# Fitting a minibinder to a DUF4340 protein

The surface this binder covers is a stretch of beta strands bordered by loops, where exposed hydrophobic side chains lie among acidic residues and arginines. It belongs to a DUF4340 domain-containing protein from Gemmatimonadota.

Target sequence, possibly a single domain of the protein: MYIPVRVEPFVGSPADVDYRWDSDTDILSAVVRADVTTPLPRATALELEGPDGSWLILDVRAGRISGVEVAVWPDVRTRADLAPPTSVEDATIIVGAVERGKRLAVEVDTTLAAEADGSERTIHFRLGANRETRTVRIARDLLVDLDRRDRIAGLWLLGVPPFPDEP

The binder has 70 residues and meets this surface with its second and third helices.

Starting design: MSEAMKKAKKKFEDKIEALKSGTKEERKKAIMDLRYDFDDLLNEATPEQRAEYVAEYWRLYTELHDLHKQ

Predicted complex (target, then binder):
């Protein structure tokens, strides 16, 4: 299953991404820093589940991705030369709500393939089949791959902090 | 700590205890329930309350994820 979006030109500076590792669970959370506004709409969680039990959660508020959380990692392949495209345009993407049962969560069964560079500071997730894509920046350290039909095909996490190996 | 936060904390502490004998799917559902209940609490928290609410969220979230991964 794929996640369709609407793409709009971005105006302004891309927001920062705040990362958090939880070393007990190996969870990586990436939160897009919100502007000062009160109160935000409830998030819809898009649960991306792979057949291997991998589990990514996208938080969506007012149609915008507000966070990415790696709850259960797929196998990660190291690619020393992994890098995002060198020139990407800034964009706003608006996620269309796909509701199943309760409005606050949507399950999306998809293939999840993960790659990281040698320092594990750049991480890429491919969602679904390998296909032709273009990449847009939705936050300073968060890029999205879109297929030719404007469906999410991948996620780039940039500047990921090192995993804490001490308590 | 607000009454809403006390109620949420007790609810999820009780769930964590019960889920020690639960299925993976039950544990996964509890994780998602926690995310939604605390999203509401955090959106309404005063700046003074926020740090405590975030700390309680992560404590409960970590415990539930540890259960889920067993």
């Amino acid at each position: 299953m794929y996640i369709p979006v609407r793409v709009e030109p971005f105006v302004g500076s891309p927001a920062d991404v705040d990362y958090r590792w939880d070393s007990d669970t190996d969870i990586l959370s990436a939160v897009v820093r919100a502007d000062v506004t009160t109160p935000l709409p409830r998030a819809t969680a898009l649960e991306l589940e792979g057949p291997d039990g991998s589990w990514l959660i996208l938080d969506v508020r007012a149609g915008r991705i507000s966070g990415v959380e790696v709850a259960v990692w797929p196998d990660v392949r190291t690619r020393a030369d992994l890098a995002p495209p060198t020139s990407v345009e800034d964009a706003t993407i608006i996620v269309g709500a796909v509701e199943r049962g309760k409005r606050l969560a949507v399950e999306v069964d998809t293939t999840l393939a993960a790659e990281a560079d040698g320092s594990e500071r750049t991480i890429h997730f491919r969602l679904g089949a390998n296909r032709e894509t273009r990449t847009v920046r939705i936050a300073r350290d968060l890029l999205v791959d879109l297929d030719r039909r404007d469906r999410i095909a991948g996620l780039w996490l940039l500047g990921v902090p090192p995993f804490p190996d001490e308590p | 700590m607000s009454e809403a936060m006390k109620k949420a904390k007790k609810k999820f502490e009780d769930k964590i205890e019960a889920l020690k004998s639960g299925t993976k799917e039950e544990r996964k559902k509890a994780i998602m329930d926690l995310r939604y209940d605390f999203d509401d609490l955090l959106n309404e928290a005063t700046p003074e309350q926020r740090a405590e609410y975030v700390a309680e969220y992560w404590r409960l979230y970590t415990e539930l994820h540890d259960l889920h991964k067993q």

Every structure and binding effect described here is a computational prediction, not a measurement. Each mutant is built on the running best, initially the starting design, and compared with it. All swaps are in the binder, and residues belong to the binder unless marked as the target's.

## 1. Position 54

Problem: What happens when valine 54, on helix 3, changes to aspartate?

Solution: Predicted affinity rises. Val54 has no lasting contact with the target, whereas Asp54 forms a salt bridge with target Arg20, the likely source of the gain. Elsewhere, Tyr36 and Asn43 pick up packing against target Arg42 and Leu40, respectively, while Trp58 leaves target Ser29. This mutant becomes the running best.

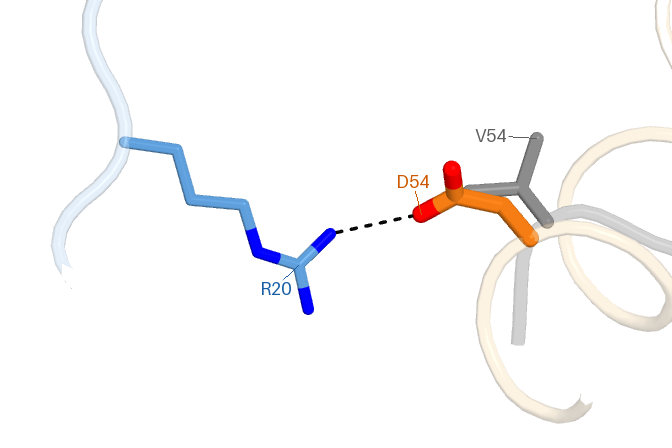
Valine 54 to aspartate beside target Arg20, with the old side chain gray, the new one orange and the target's residue blue. Dashes in these pictures mark polar contacts in a single prediction; some don't hold up in repeat predictions, and the text doesn't count them.

## 2. Position 35

Problem: On helix 2, what does swapping arginine 35 to glutamine do?

Solution: It is predicted to impair binding severely. Arg35 lies against target Ile57 and forms salt bridges with target Asp59 and Glu69. With the shorter, neutral glutamine, the binder cannot be placed reliably, which suggests that this charge pairing anchors it.

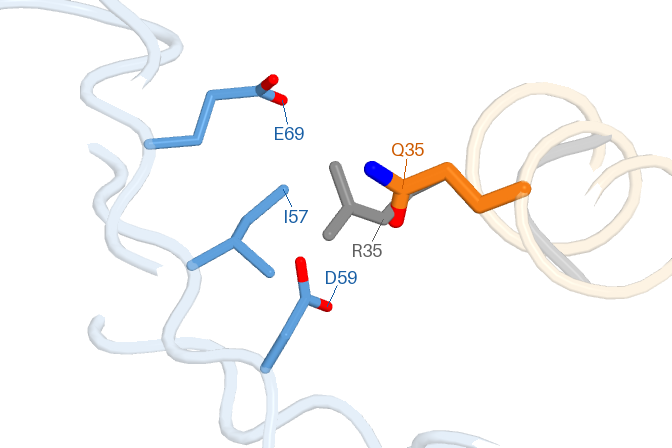
Arginine 35 to glutamine, overlaid on the earlier pose, with target Ile57, Asp59 and Glu69.

## 3. Positions 28 and 65

Problem: How does lysine 28 to glutamine fare together with histidine 65 to phenylalanine?

Solution: The mutant is expected to be a much weaker binder. In the running best, Lys28 on helix 2 pairs with target Glu47 and Glu49, His65 on helix 3 touches target Ile27, and both rest against target Trp55. The mutant has no dependable pose, and the effects of its swaps cannot be separated.

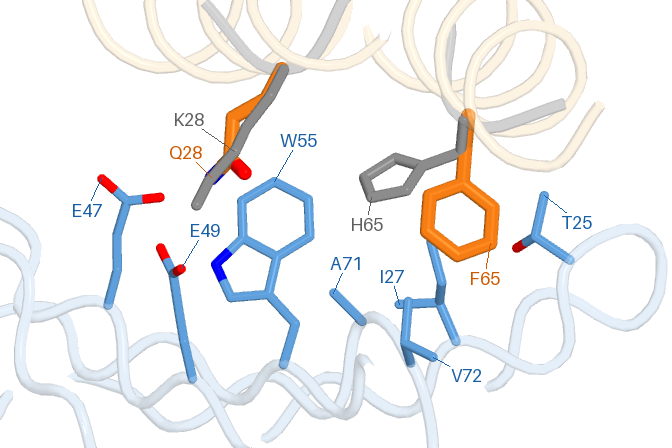
Lysine 28 to glutamine and histidine 65 to phenylalanine, overlaid on the earlier pose, with target Ile27, Glu47, Glu49 and Trp55.

## 4. Position 28

Problem: What about lysine 28 to methionine alone?

Solution: Predicted affinity falls sharply, and the binder's placement becomes uncertain. Methionine could mimic lysine's carbon chain against target Trp55, but it offers no charge to target Glu47 and Glu49. Packing alone appears insufficient here.

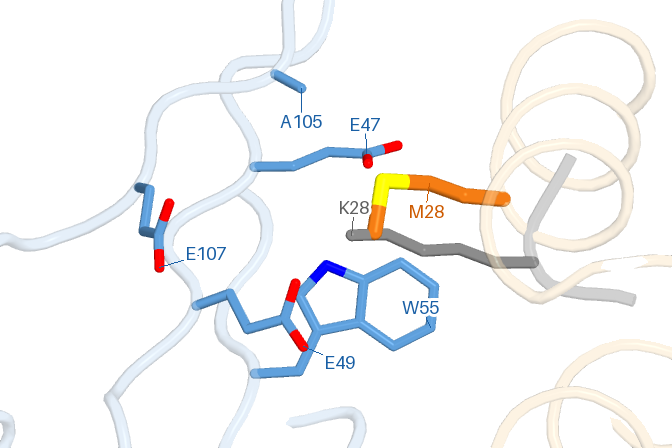
Lysine 28 to methionine near target Glu47, Glu49 and Trp55.

## 5. Positions 28 and 65

Problem: What follows from lysine 28 to tryptophan plus histidine 65 to glutamine?

Solution: The pair is predicted to destabilize the complex greatly, and no convincing arrangement emerges. Tryptophan cannot make lysine's salt bridges, and glutamine lacks the ring that meets target Ile27 and Trp55. Either change could contribute.

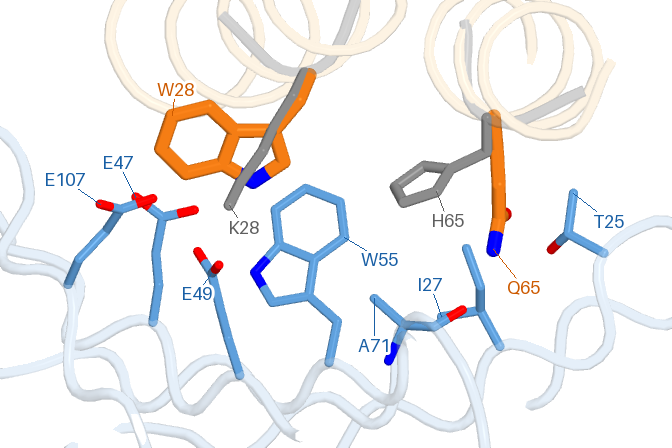
Lysine 28 to tryptophan and histidine 65 to glutamine, overlaid on the earlier pose, with target Ile27, Glu47, Glu49 and Trp55.

## 6. Position 28

Problem: Does lysine 28 to serine help or hurt?

Solution: It is expected to hurt badly, leaving the binding mode unresolved. Serine has neither the charge for target Glu47 and Glu49 nor the length to lie along target Trp55. Every replacement so far removes the positive charge, which is the simplest shared explanation.

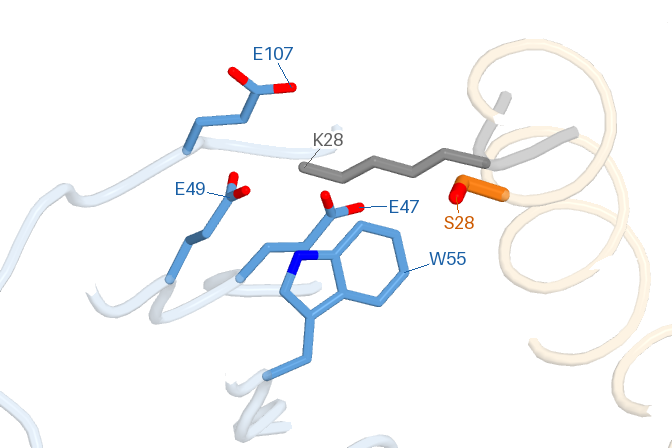
Lysine 28 to serine near target Glu47, Glu49 and Trp55.

## 7. Position 61

Problem: On helix 3, how does tyrosine 61 to glutamine compare?

Solution: Predicted affinity falls. Tyr61 sits against target Ile27 and Glu69 and hydrogen-bonds to that glutamate, while Gln61 keeps no consistent contact. The loss seems to spread, since Thr62 gives up its hydrogen bond to target Asp22 and His65 leaves target Trp55.

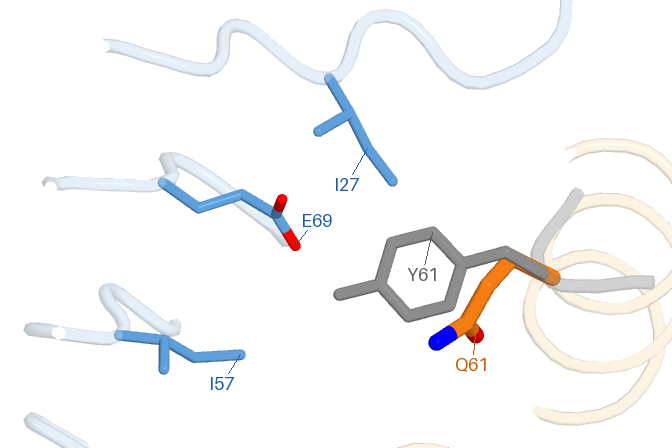
Tyrosine 61 to glutamine with target Ile27, Ile57 and Glu69.

## 8. Position 39

Problem: What comes of a charge reversal on helix 2, aspartate 39 to arginine?

Solution: The swap is predicted to improve binding. Asp39 hydrogen-bonds to the backbone of target Ala43 and pairs with target Arg61. Arg39 instead leans on that alanine and pairs with target Asp59, while His65 gains a hydrogen bond to the backbone of target Ala71. These gains apparently outweigh the like charges brought together: Arg39 near target Arg61, and Glu25 near target Glu107. The running best now carries Asp54 and Arg39.

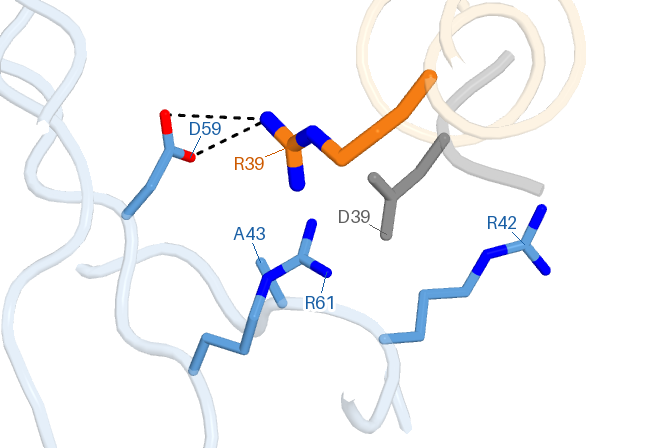
Aspartate 39 to arginine with target Arg42, Ala43, Asp59 and Arg61.

## 9. Positions 12 and 61

Problem: What is the effect of phenylalanine 12 to tyrosine with tyrosine 61 to lysine?

Solution: A much weaker binder is expected. Position 12, on helix 1, makes no sustained target contact either way. Lys61 forms a salt bridge with target Glu69 but loses tyrosine's packing. The hydrogen bonds from Tyr36 to target Arg42 and from His65 to target Ala71 also disappear. Neither swap can be blamed alone.

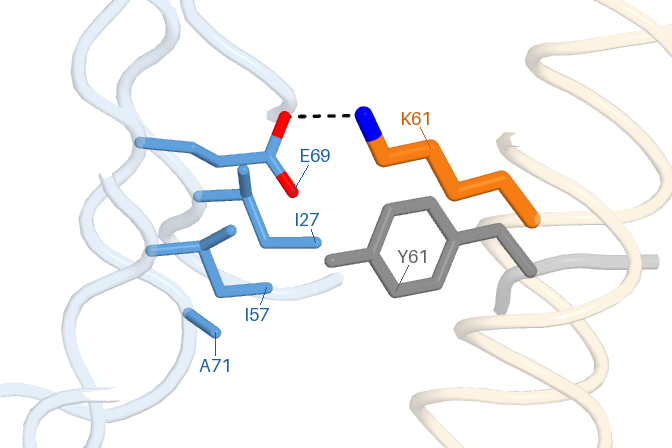
Tyrosine 61 to lysine with target Ile27, Ile57, Glu69 and Ala71.

## 10. Positions 36 and 58

Problem: How do tyrosine 36 to tryptophan and tryptophan 58 to valine fare together?

Solution: Predicted affinity falls steeply. On helix 2, Trp36 keeps contact with target Arg42 and Arg103 and adds target Thr44 and Gly101, but loses tyrosine's hydrogen bond to target Arg42. On helix 3, Trp58 covers target Arg20, Asp22 and Ile27, whereas Val58 only grazes the arginine. That lost coverage is a plausible cause, though it is not tested separately.

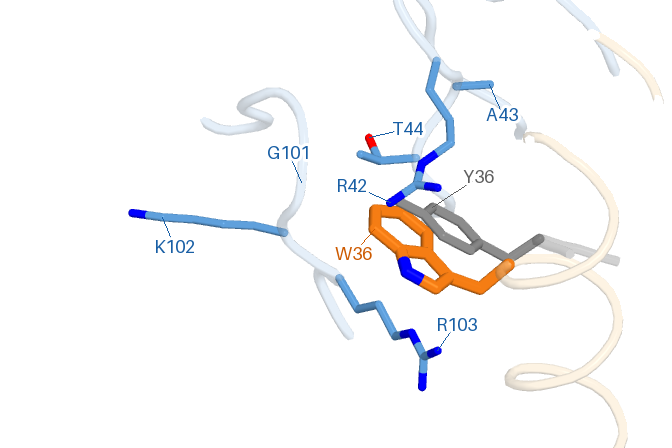
Tyrosine 36 to tryptophan with target Arg42, Thr44, Gly101 and Arg103.

## 11. Positions 61 and 68

Problem: What if tyrosine 61 to lysine comes with histidine 68 to tyrosine?

Solution: The combination is expected to hurt greatly. Lys61 touches target Ile27 and pairs with target Glu69. Tyr68, near the end of helix 3, retains histidine's contact with target Trp55 and adds target Val72. These local contacts do not explain the result, although Tyr36 and His65 again lose their hydrogen bonds to target Arg42 and Ala71.

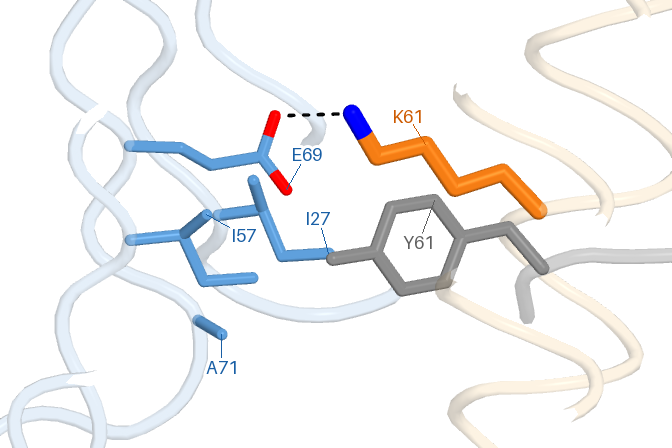
Tyrosine 61 to lysine near target Ile27, Ile57, Glu69 and Ala71.

## 12. Position 61

Problem: Where does tyrosine 61 to methionine lead?

Solution: It is predicted to destabilize the complex substantially. Met61 merely brushes target Thr25 and Ile27, and the hydrogen bond to target Glu69 is gone. As with glutamine, a flexible, neutral side chain seems unable to replace tyrosine's packing and its hold on the glutamate.

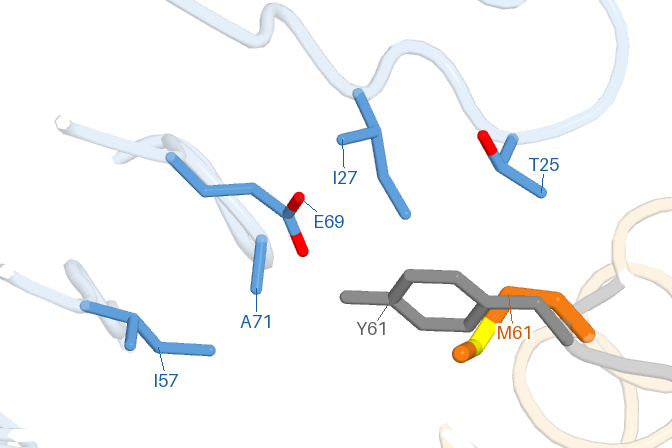
Tyrosine 61 to methionine with target Thr25, Ile27 and Glu69.

## 13. Positions 54 and 58

Problem: What happens with aspartate 54 to glutamine and tryptophan 58 to aspartate?

Solution: This mutant is expected to be a weaker binder. The salt bridge to target Arg20 moves along the helix to Asp58, and Gln54 has no regular partner. Because the charge pairing survives, the missing tryptophan packing is the likelier cost.

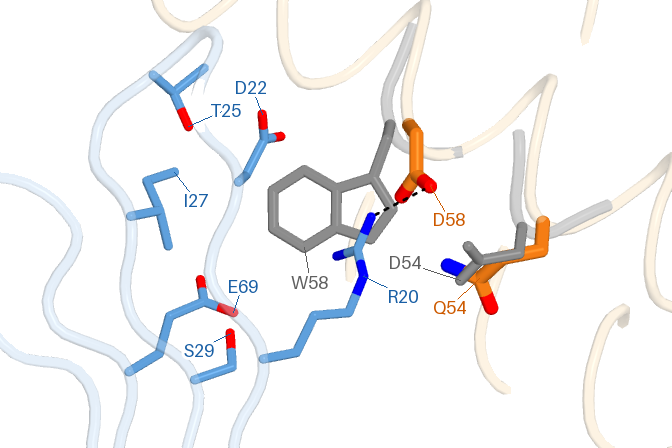
Aspartate 54 to glutamine and tryptophan 58 to aspartate with target Arg20, Asp22 and Ile27.

## 14. Position 65

Problem: Does histidine 65 to leucine help or hurt?

Solution: It is expected to hurt a great deal. Leu65 still touches target Thr25 and Ile27, but its side chain cannot hydrogen-bond to the backbone of target Ala71. His65 lacks that bond in some favored designs too, so its flat ring may matter as well as its polarity.

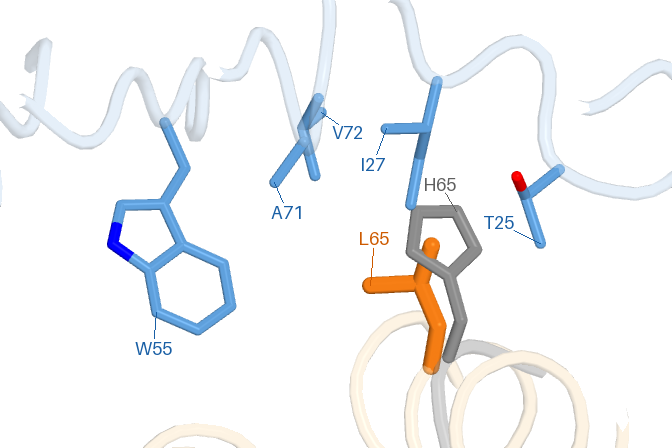
Histidine 65 to leucine with target Thr25, Ile27, Trp55 and Ala71.

## 15. Positions 35 and 65

Problem: How does the design respond to arginine 35 to asparagine plus histidine 65 to threonine?

Solution: Predicted affinity falls drastically, with no trustworthy placement of the binder. Asparagine cannot form salt bridges with target Asp59 and Glu69, and threonine lacks histidine's ring and reach. Both positions are sensitive to single swaps, so both may contribute.

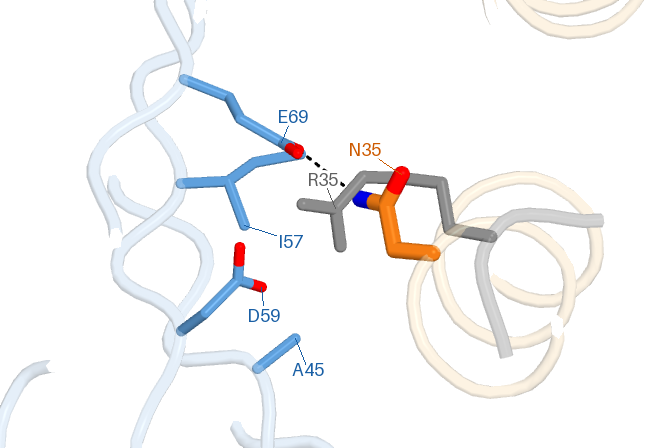
Arginine 35 to asparagine with target Ala45, Ile57, Asp59 and Glu69.

## 16. Position 35

Problem: What does arginine 35 to phenylalanine do?

Solution: The swap is predicted to impair binding heavily, and the complex has no well-defined geometry. A ring could in principle cover target Ile57, but it offers no countercharge to target Asp59 and Glu69. Polar and aromatic replacements alike point to a need for arginine's charge and length.

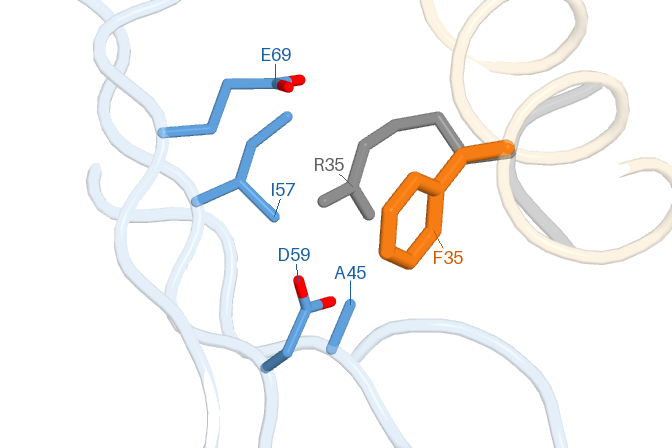
Arginine 35 to phenylalanine, overlaid on the earlier pose, with target Ile57, Asp59 and Glu69.

## 17. Positions 39 and 61

Problem: What results from arginine 39 to aspartate together with tyrosine 61 to lysine?

Solution: The pair is predicted to stabilize the complex. Asp39 gives up arginine's salt bridge with target Asp59, regains the backbone hydrogen bond to target Ala43, and turns a like-charge encounter with target Arg61 into a salt bridge. Lys61 trades tyrosine's packing and hydrogen bond for a salt bridge with target Glu69. The running best now carries Asp39, Asp54 and Lys61.

Lys61 also appears in mutants 9 and 11, which fare poorly with Arg39 and another swap. Perhaps Arg35, Arg39 and Lys61 together crowd too much positive charge around target Asp59 and Glu69, although the accompanying swaps cloud that comparison.

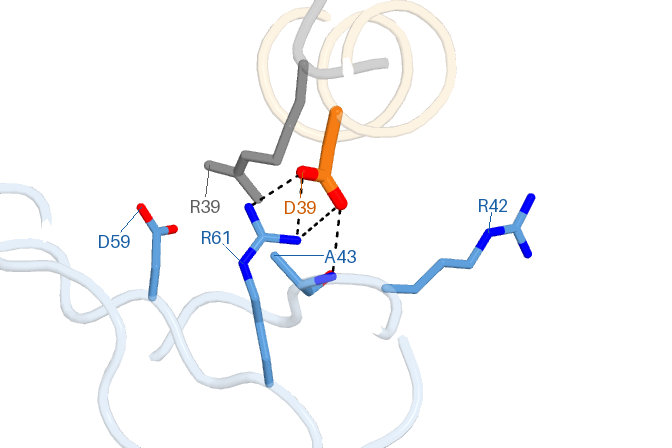
Arginine 39 to aspartate with target Arg42, Ala43, Asp59 and Arg61.

## 18. Position 32

Problem: On helix 2, how does methionine 32 to valine fare?

Solution: A far weaker binder is expected. Met32 stretches across target Glu47, Trp55 and Ile57, while Val32 meets only target Ala105. The short, branched side chain probably leaves the hydrophobic patch underfilled, and valine is also less suited to a helix.

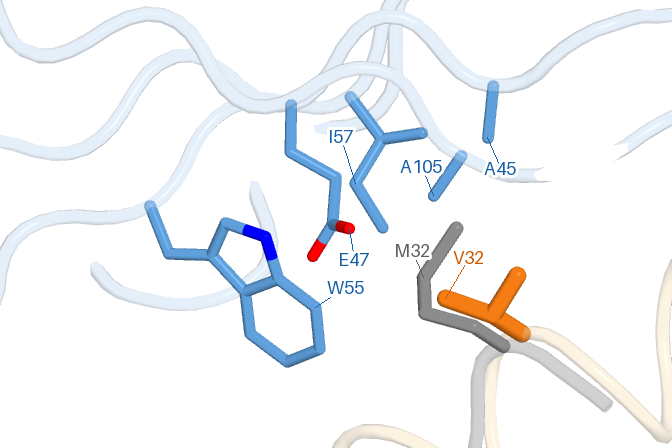
Methionine 32 to valine with target Glu47, Trp55, Ile57 and Ala105.

## 19. Positions 36 and 66

Problem: What follows from tyrosine 36 to phenylalanine with aspartate 66 to leucine?

Solution: Predicted affinity rises. Phe36 loses tyrosine's hydrogen bond to the backbone of target Ala45 but nestles among target Ala43, Thr44, Ala45, Leu104 and Ala105. On helix 3, Asp66 only skims target Asp24 and Thr25, whereas Leu66 settles against that threonine. Lys69 also gains contact with it and hydrogen-bonds to the backbone of target Ala71. Broader nonpolar packing may explain the gain, though neither swap is isolated. Both enter the running best.

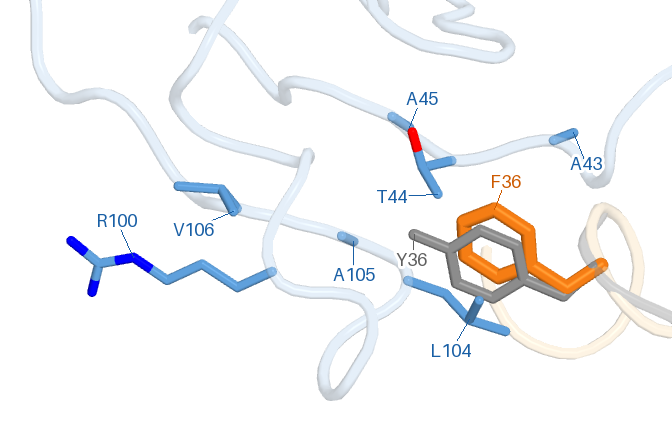
Tyrosine 36 to phenylalanine with target Ala43, Thr44, Ala45, Leu104 and Ala105.

## The overall best

Mutant 19 is the best of the series and is expected to be a much stronger binder than the start. It carries tyrosine 36 to phenylalanine, valine 54 to aspartate, tyrosine 61 to lysine and aspartate 66 to leucine.

Final sequence: MSEAMKKAKKKFEDKIEALKSGTKEERKKAIMDLRFDFDDLLNEATPEQRAEYDAEYWRLKTELHLLHKQ

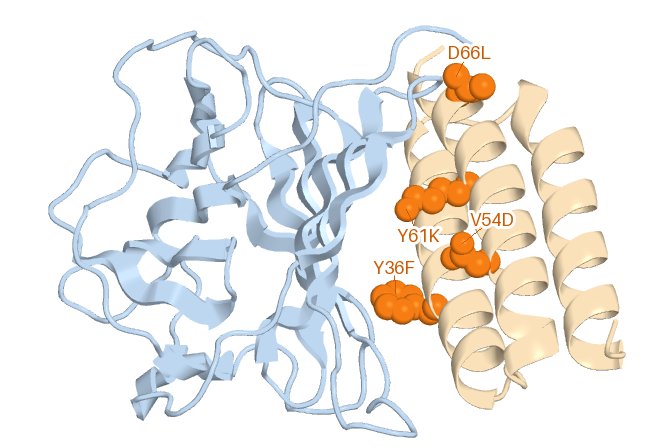
The final complex, with the target pale blue, the binder pale orange and side chains that differ from the start as orange spheres.

## What this target wants

On helix 2, the predictions favor long, positive side chains that combine packing with charge pairing: Lys28 at target Trp55 and Glu49, and Arg35 at target Ile57, Asp59 and Glu69. Between them, nonpolar Ile31 and Met32 cover target Trp55. Phe36 fits around target Ala45, and Asp39 complements target Arg61.

On helix 3, they favor an acid at 54 for target Arg20, tryptophan's broad ring at 58 and histidine at 65. Position 61 does best when it engages target Glu69, through tyrosine or, alongside Asp39, lysine. Leu66 against target Thr25 is favored in combination with Phe36.

The predictions argue against neutralizing 28 or 35, shrinking 32 or 58, replacing His65, or putting glutamine or methionine at 61. They also suggest choosing the charges at 39 and 61 together, since a new salt bridge alone does not ensure higher predicted affinity.